Client: A phenylalanine stands out, with two tyrosines, among the loops of my target, a pentapeptide repeat-containing protein from Cyanobacteriota.

The target: MQRLSREELLTAFRSGRRQFRELDLSGIDLFQENLRGIDLERALLQDAYLPYTNLSQANLREAVLLRSQLGDAQLYDSDLSQADLSAAALMRATMCGCMLQQASLRGSNLDGADLRGADLRGADLRGASLVKANLEGALLQQADLRGCNLFRAVGVALEEGVCDRTTICPDGHRHSL

The starting minibinder: NAEEYLKEALEQTNFDLDYVFAGLYFDFPKFKSKEDLEAIKEFFNEHSIEDLKNEKAKEEAKKLKEEVEKR

The predicted pose of the binder on its target:
């Protein structure tokens, strides 16, 4: 798998290239970069440093974002279907309208994230923290919410997801069996 | 208030100063009180912007420091 440096990626993107599929970008530092509309399908982005990065309308289908830092990133209307976001830091990320179908968000930190209208159907959210996240209009059918912390989350349609007594509901109580 | 904001930011980011300074730069307009300004000045005294690793973060921190010093 080909690897690009930060400077190679940014030079190409600024010159008009949009397709960066299946590249090894593990550990890349793209802090605060504007990559709106970038195509990173199946890219390796584990451990990437992406706070405040603009990835809105990006194609991240099947991307590996394991342990990535995406706090305050802009991801609105991005496609993260089947992406691996396990253990990713996504606190306060703007994720409204995101496609997250079948994504792994296991153990991720989504505290304060804006997930309005996001499609989380079939997503694996086990052990994720969603404290104060906004889930109004989010689709949660078949999403796995066991072990989730949803304290103060807004607009959560819990009845759509898979919950058990390890799920912390928005009121702070454990989900009843 | 700015003091609580900075404390929480340090904890949430595992003391990633580049990230904390970037957040402060973007959120600075929310901090209007004299107490907030003093907490921000103290933060600059406690953490040198020359120790930041990310050049964009360092540039923004310098701009913020100048703005804070004008007040």
């Amino acid at each position: 798998m080909q690897r690009l440096s930060r400077e190679e990626l940014l030079t190409a993107f600024r010159s008009g290239r949009r397709q960066f599929r299946e590249l090894d970008l593990s550990g890349i530092d793209l802090f605060q970069e504007n990559l709106r509309g970038i195509d990173l399908e199946r890219a390796l982005l584990q451990d990437a440093y992406l706070p405040y990065t603009n990835l809105s309308q990006a194609n991240l289908r099947e991307a590996v974002l394991l342990r990535s830092q995406l706090g305050d990133a802009q991801l609105y209307d991005s496609d993260l279907s089947q992406a691996d976001l396990s253990a990713a830091a996504l606190m306060r990320a703007t994720m409204c309208g995101c496609m997250l179908q079948q994504a792994s968000l296991r153990g991720s930190n989504l505290d304060g994230a804006d997930l309005r209208g996001a499609d989380l159907r079939g997503a694996d959210l086990r052990g994720a923290s969603l404290v104060k996240a906004n889930l109004e209009g989010a689709l949660l059918q078949q999403a796995d919410l066991r072990g989730c912390n949803l304290f103060r989350a807004v607009g959560v349609a819990l009845e759509e997801g898979v919950c058990d007594r390890t799920t912390i509901c928005p009121d702070g109580h454990r989900h009843s069996l | 208030n700015a003091e609580e904001y900075l404390k929480e930011a340090l904890e949430q980011t595992n003391f990633d100063l580049d990230y904390v300074f970037a957040g402060l730069y973007f959120d600075f307009p929310k901090f209007k009180s004299k107490e907030d300004l003093e907490a921000i000045k103290e933060f600059f005294n406690e953490h040198s912007i020359e120790d930041l690793k990310n050049e964009k973060a360092k540039e923004e921190a310098k701009k913020l420091k100048e703005e804070v010093e004008k007040r």

Consultant: That is the target's Phe31, with Tyr49 and Tyr52. All structures and outcomes here come from computation, not experiment. Each round mutates the binder and is compared with the running best, initially your starting design.

Client: Binder Tyr19, in helix 2, packs against target Pro51, Tyr52, Gly71 and Asp72, hydrogen-bonding to Asp72, Arg92 and Gly71's backbone. Lys56, in helix 4, holds target Gln32 and Glu33. Is the predicted effect of Tyr19Gly with Lys56Phe positive, negative or null?

Consultant: Negative, with no reliable binding pose. Glycine removes the ring and phenylalanine the charge, so either could be responsible.

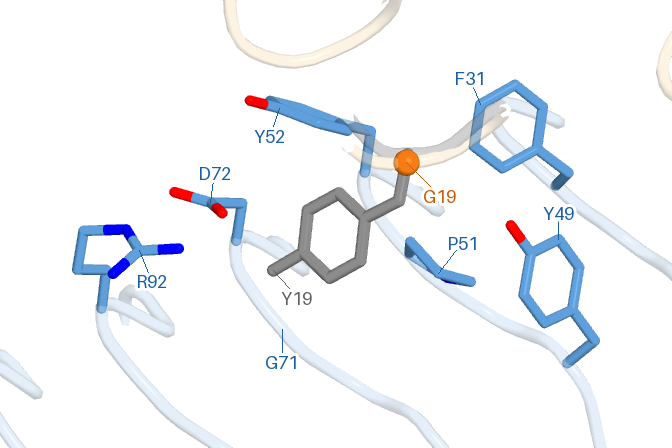
Tyr19Gly overlaid on the earlier pose near Pro51, Tyr52 and Asp72, with the old side chain gray, the new orange and target residues blue. Only one of the repeated predictions is pictured each time, with dashes for its possible hydrogen bonds; the text counts only contacts that most of the models share.

Client: Leu6, in helix 1, has no steady contact, and Gly23, in helix 2, grazes target Tyr52. Is Leu6Ile with Gly23Ala a gain or a loss?

Consultant: A predicted gain, and the new running best. The contacts don't explain it: both positions behave as before, and binder Lys56 stops packing against Gln32. Alanine may steady the helix better than glycine, though neither mutation is isolated.

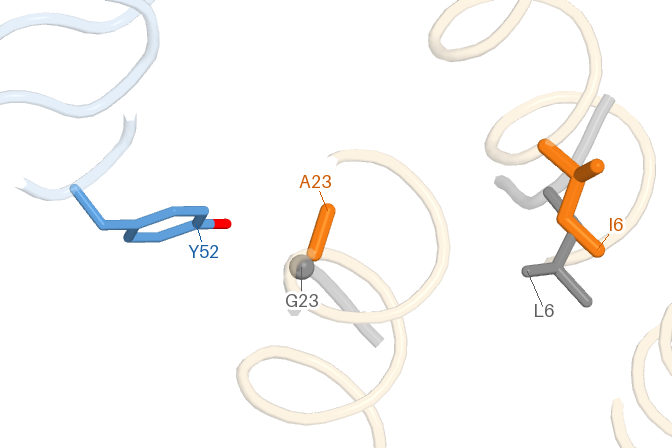
Gly23Ala and Leu6Ile, with target Tyr52.

Client: What happens to binding with Tyr19Ala and Ala23Asp? Tyr19 still covers the target's Pro51 to Asp72 patch, and Ala23 brushes Tyr52.

Consultant: Predicted binding deteriorates sharply, and no dependable pose emerges. Alanine probably leaves the patch uncovered, while aspartate may bring unwelcome charge near target Asp72.

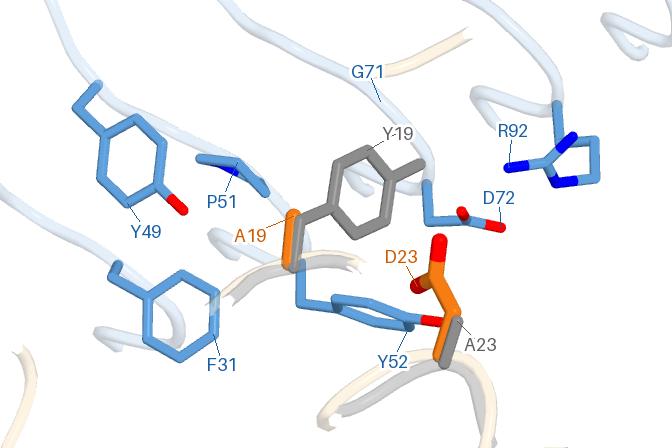
Tyr19Ala and Ala23Asp overlaid on the earlier pose near Pro51, Tyr52 and Asp72.

Client: Tyr5, in helix 1, has no steady target contact. Which way does Tyr5Leu move affinity?

Consultant: Strongly upward in the prediction, so it joins the running best. Leu5 only skims target Arg92, but that arginine trades hydrogen bonds with binder Gln12 and Tyr19 for a salt bridge with binder Asp27. Gln12 now bonds to target Asp111. The smaller side chain may let these polar groups pair more favorably.

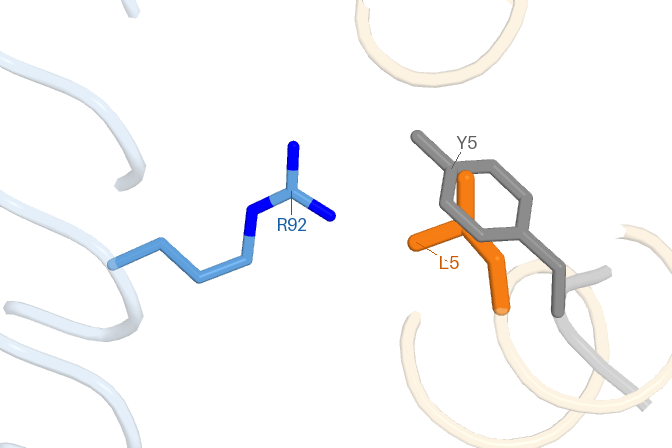
Tyr5Leu beside target Arg92.

Client: Neither Ala9 in helix 1 nor Leu24 in helix 2 steadily touches the target. Would you call Ala9Leu with Leu24Ala a gain or a loss?

Consultant: A computed gain, and both carry forward. Leu9 lightly touches target Met91 and Arg92, while Ala24 makes no steady contact. A little nonpolar cover for the methionine could help, but the credit cannot be divided.

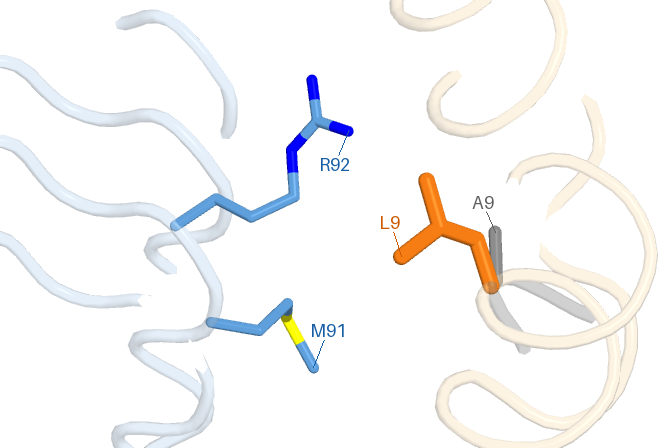
Ala9Leu near target Met91 and Arg92.

Client: Tyr19 now also reaches target Met91 and keeps its bond to Asp72. Asn54, in a binder loop, rests on target Phe31. How does binding respond to Tyr19His with Asn54Lys?

Consultant: It is expected to deteriorate greatly, with no credible pose. The smaller histidine may not span the patch, and lysine may fit poorly against Phe31.

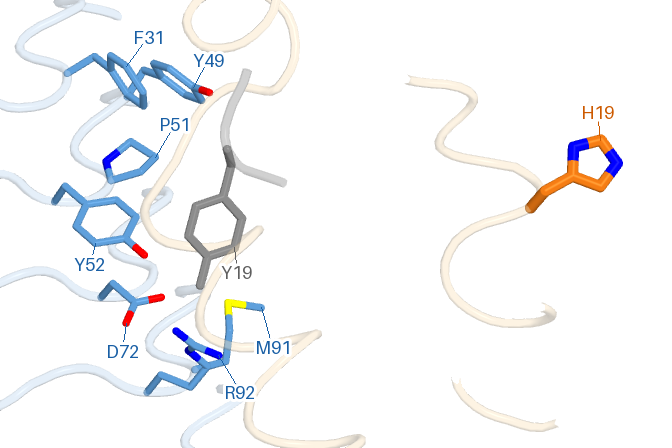
Tyr19His overlaid on the earlier pose near Pro51, Tyr52, Asp72 and Met91.

Client: In helix 4, Ala57 packs against target Phe31 and Glu60 hydrogen-bonds to Gln32. Is the effect of Ala57Ile with Glu60Phe positive, negative or null?

Consultant: Strongly negative, as modelled. Both new residues contact Phe31, and Phe60 also lies against Gln32. Binder Thr13, Tyr19 and Asn54 gain contacts with target Met91, Tyr49 and Asp29, respectively. Yet Glu60's hydrogen bond goes, as do Lys56's bond to the Gln32 backbone and its salt bridge with Glu33. Extra packing apparently cannot replace those polar links.

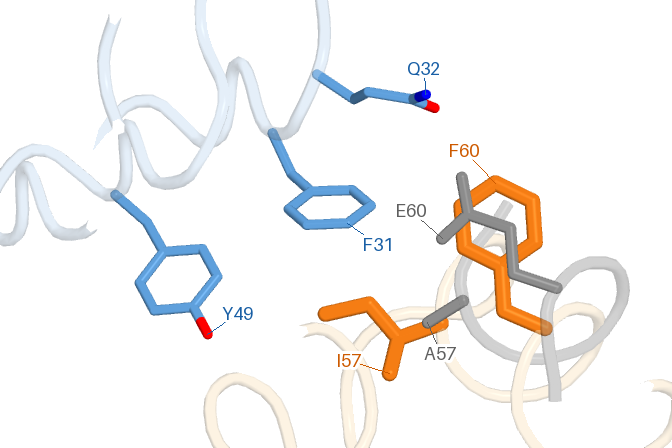
Ala57Ile and Glu60Phe beside target Phe31 and Gln32.

Client: With Tyr19 bonded to target Asp72 and Asn54 against Phe31, is Tyr19Phe with Asn54Gln a gain or a loss?

Consultant: A large predicted loss, leaving no trustworthy pose. Phenylalanine lacks the hydroxyl that can bond to Asp72, and glutamine lengthens the amide side chain. Either small change might matter.

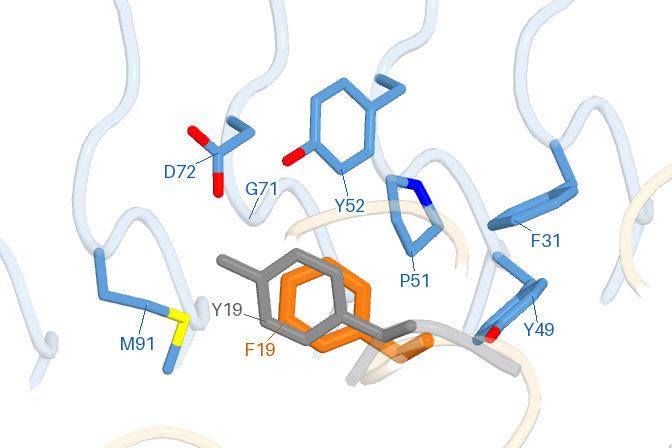
Tyr19Phe overlaid on the earlier pose near Pro51, Tyr52 and Asp72.

Client: Leu9 brushes target Met91 and Arg92, while Lys56 bonds to Gln32's backbone and pairs with Glu33. What happens with Leu9Ser and Lys56Tyr?

Consultant: Modelled binding falls steeply, without a settled pose. Tyrosine, like phenylalanine earlier, cannot form the salt bridge, and serine gives up nonpolar surface.

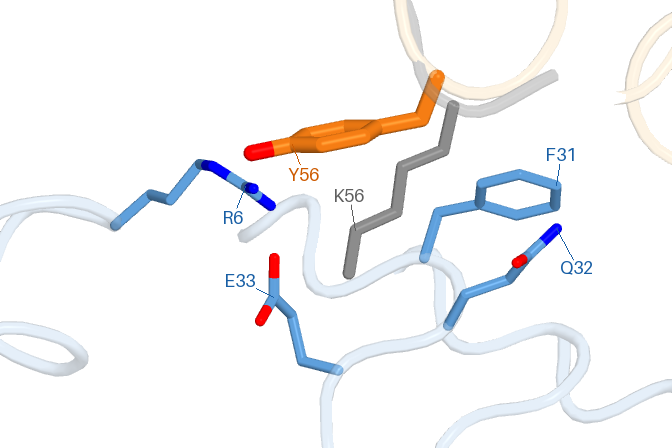
Lys56Tyr overlaid on the earlier pose near Phe31, Gln32 and Glu33.

Client: Ala22, in helix 2, nestles against target Phe31 and Tyr52, and Asn54 shares Phe31. What is the effect on affinity of Ala22Tyr with Asn54Tyr?

Consultant: Very negative by prediction, and the pose is uncertain. Two added rings probably crowd a spot where the target already supplies its own.

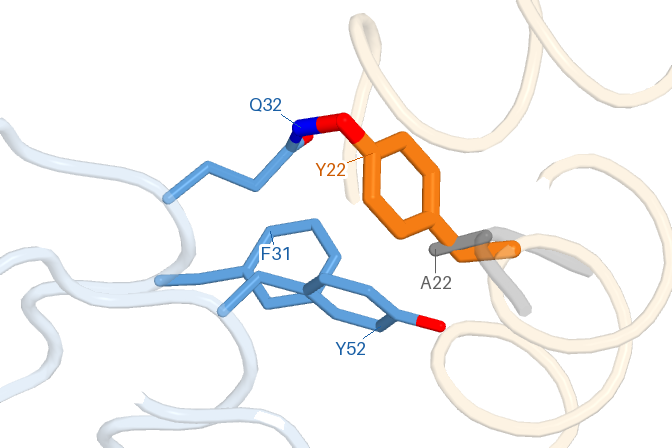
Ala22Tyr beside target Phe31, Gln32 and Tyr52.

Client: Phe26, in helix 2, lies against target Gln32 and Tyr52, and Leu9 skims Met91 and Arg92. Is Leu9Ala with Phe26His a gain or a loss?

Consultant: A large computed loss. Ala9 makes no steady contact, and His26 keeps Tyr52 but loses Gln32. Thinner packing at either place could account for it.

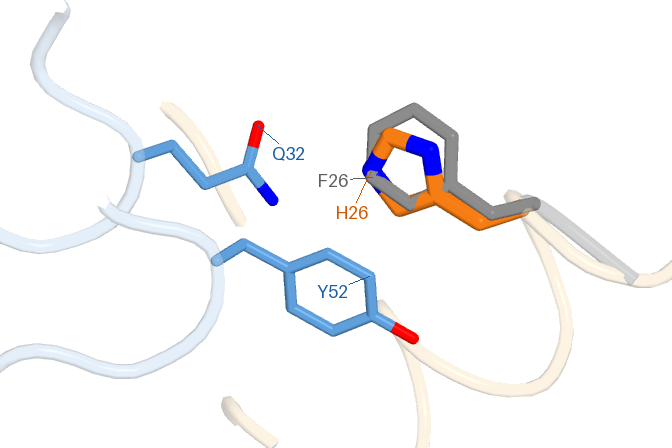
Phe26His beside target Gln32 and Tyr52.

Client: Asn54 touches target Phe31, and in the starting design it also bonded to Asp29. What does Asn54Asp alone do to binding?

Consultant: Predicted binding drops sharply, with no reliable pose. The shape hardly changes, so repulsion from target Asp29 is a plausible cause. That would not explain the lysine, glutamine or tyrosine variants, but those were bulkier and came with other mutations.

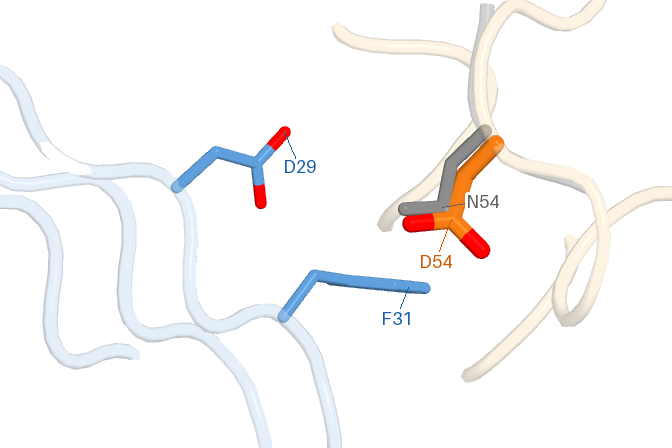
Asn54Asp near target Asp29 and Phe31.

Client: Gln12, in helix 1, bonds to target Asp111, and the binder's loop residue Asp16 bonds to and packs against Tyr49. Is Gln12Ser with Asp16Tyr positive, negative or null?

Consultant: The prediction is strongly negative, with no convincing pose. Serine may fall short of Asp111, and tyrosine replaces a compact hydrogen-bond acceptor with a bulky ring.

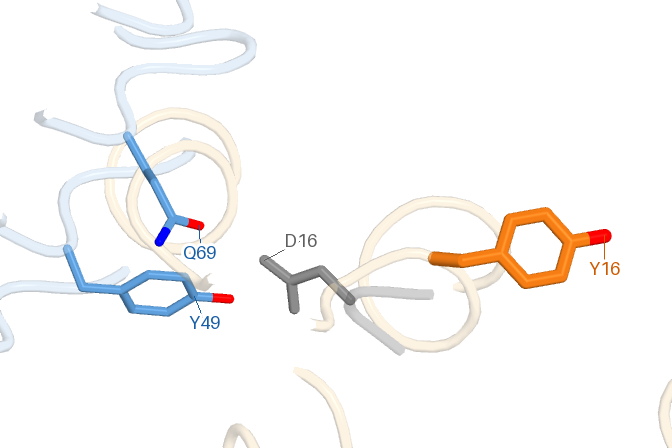
Asp16Tyr overlaid on the earlier pose near Tyr49 and Gln69.

Client: In helix 2, Ala23 grazes target Tyr52 and Arg92, while Pro29 has no steady contact. Is Ala23Arg with Pro29Gly a gain or a loss?

Consultant: A heavy predicted loss, with the pose unresolved. Since the aspartate variant also fared badly, position 23 may have little room for a larger, charged side chain. Glycine could also loosen the binder's fold.

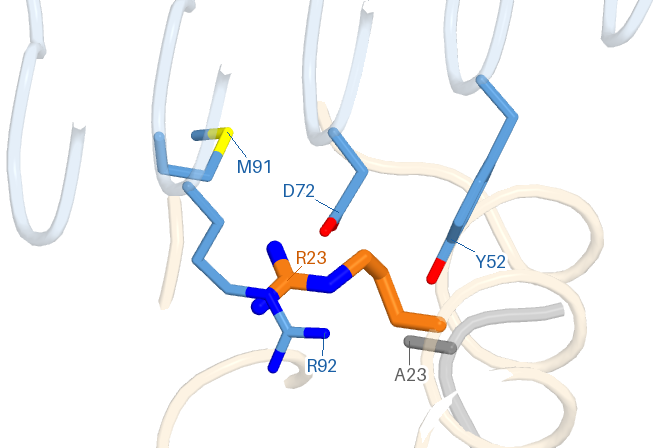
Ala23Arg overlaid on the earlier pose near Tyr52, Asp72 and Arg92.

Client: Tyr19 bonds to target Asp72, and Phe26 contacts Gln32 and Tyr52. What happens to binding with Tyr19Phe and Phe26Tyr?

Consultant: It is expected to weaken greatly, and no dependable pose appears. Both Tyr19Phe variants lose, which suggests that hydroxyl matters, although the one added at position 26 could also be at fault.

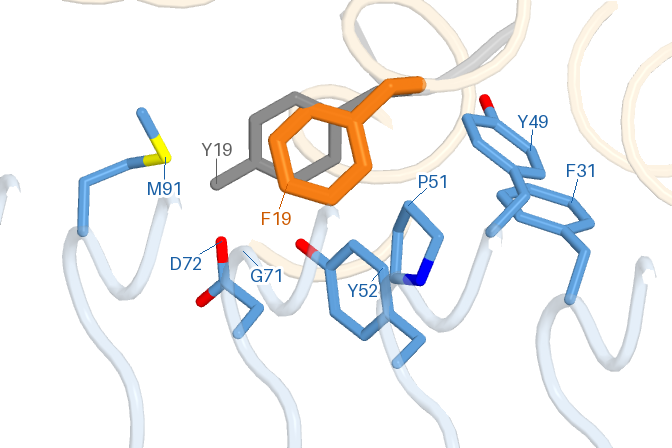
Tyr19Phe overlaid on the earlier pose near Tyr52, Asp72 and Met91.

Client: Which design is best overall?

Consultant: The one carrying Tyr5Leu, Leu6Ile, Ala9Leu, Gly23Ala and Leu24Ala. It is predicted to bind far better than the start, with a confidently modelled interface.

Its sequence: NAEELIKELLEQTNFDLDYVFAAAYFDFPKFKSKEDLEAIKEFFNEHSIEDLKNEKAKEEAKKLKEEVEKR

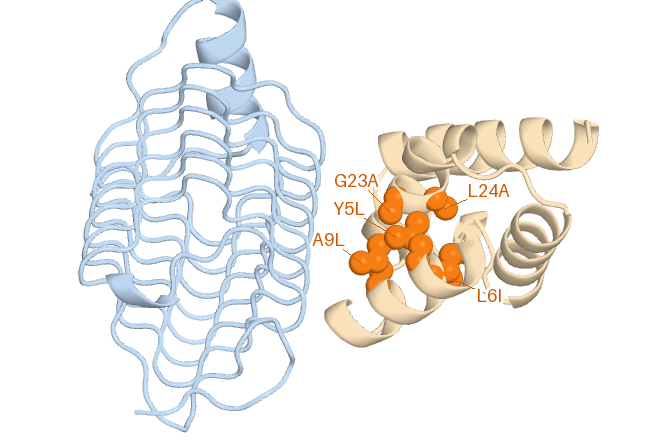
The final complex, target pale blue and binder pale orange, with side chains that differ from the start as orange spheres.

Client: What does this target want from a binder?

Consultant: The predictions favor a central Tyr19 that covers target Pro51, Tyr52, Gly71 and Met91 and bonds to Asp72. They favor small Ala22 and Ala57 with neutral Asn54 around target Phe31, and Phe26 against Gln32 and Tyr52. The polar pairs to keep are binder Lys56 with target Gln32 and Glu33, Glu60 with Gln32, Asp16 with Tyr49, Gln12 with Asp111, and Asp27 with Arg92.

The predicted gains come from the margins, most clearly leucine at binder position 5. Avoid negative charge at position 54 and, more tentatively because those mutations came in pairs, replacing Tyr19, enlarging positions 22 and 23, or trading polar partners for aromatic bulk.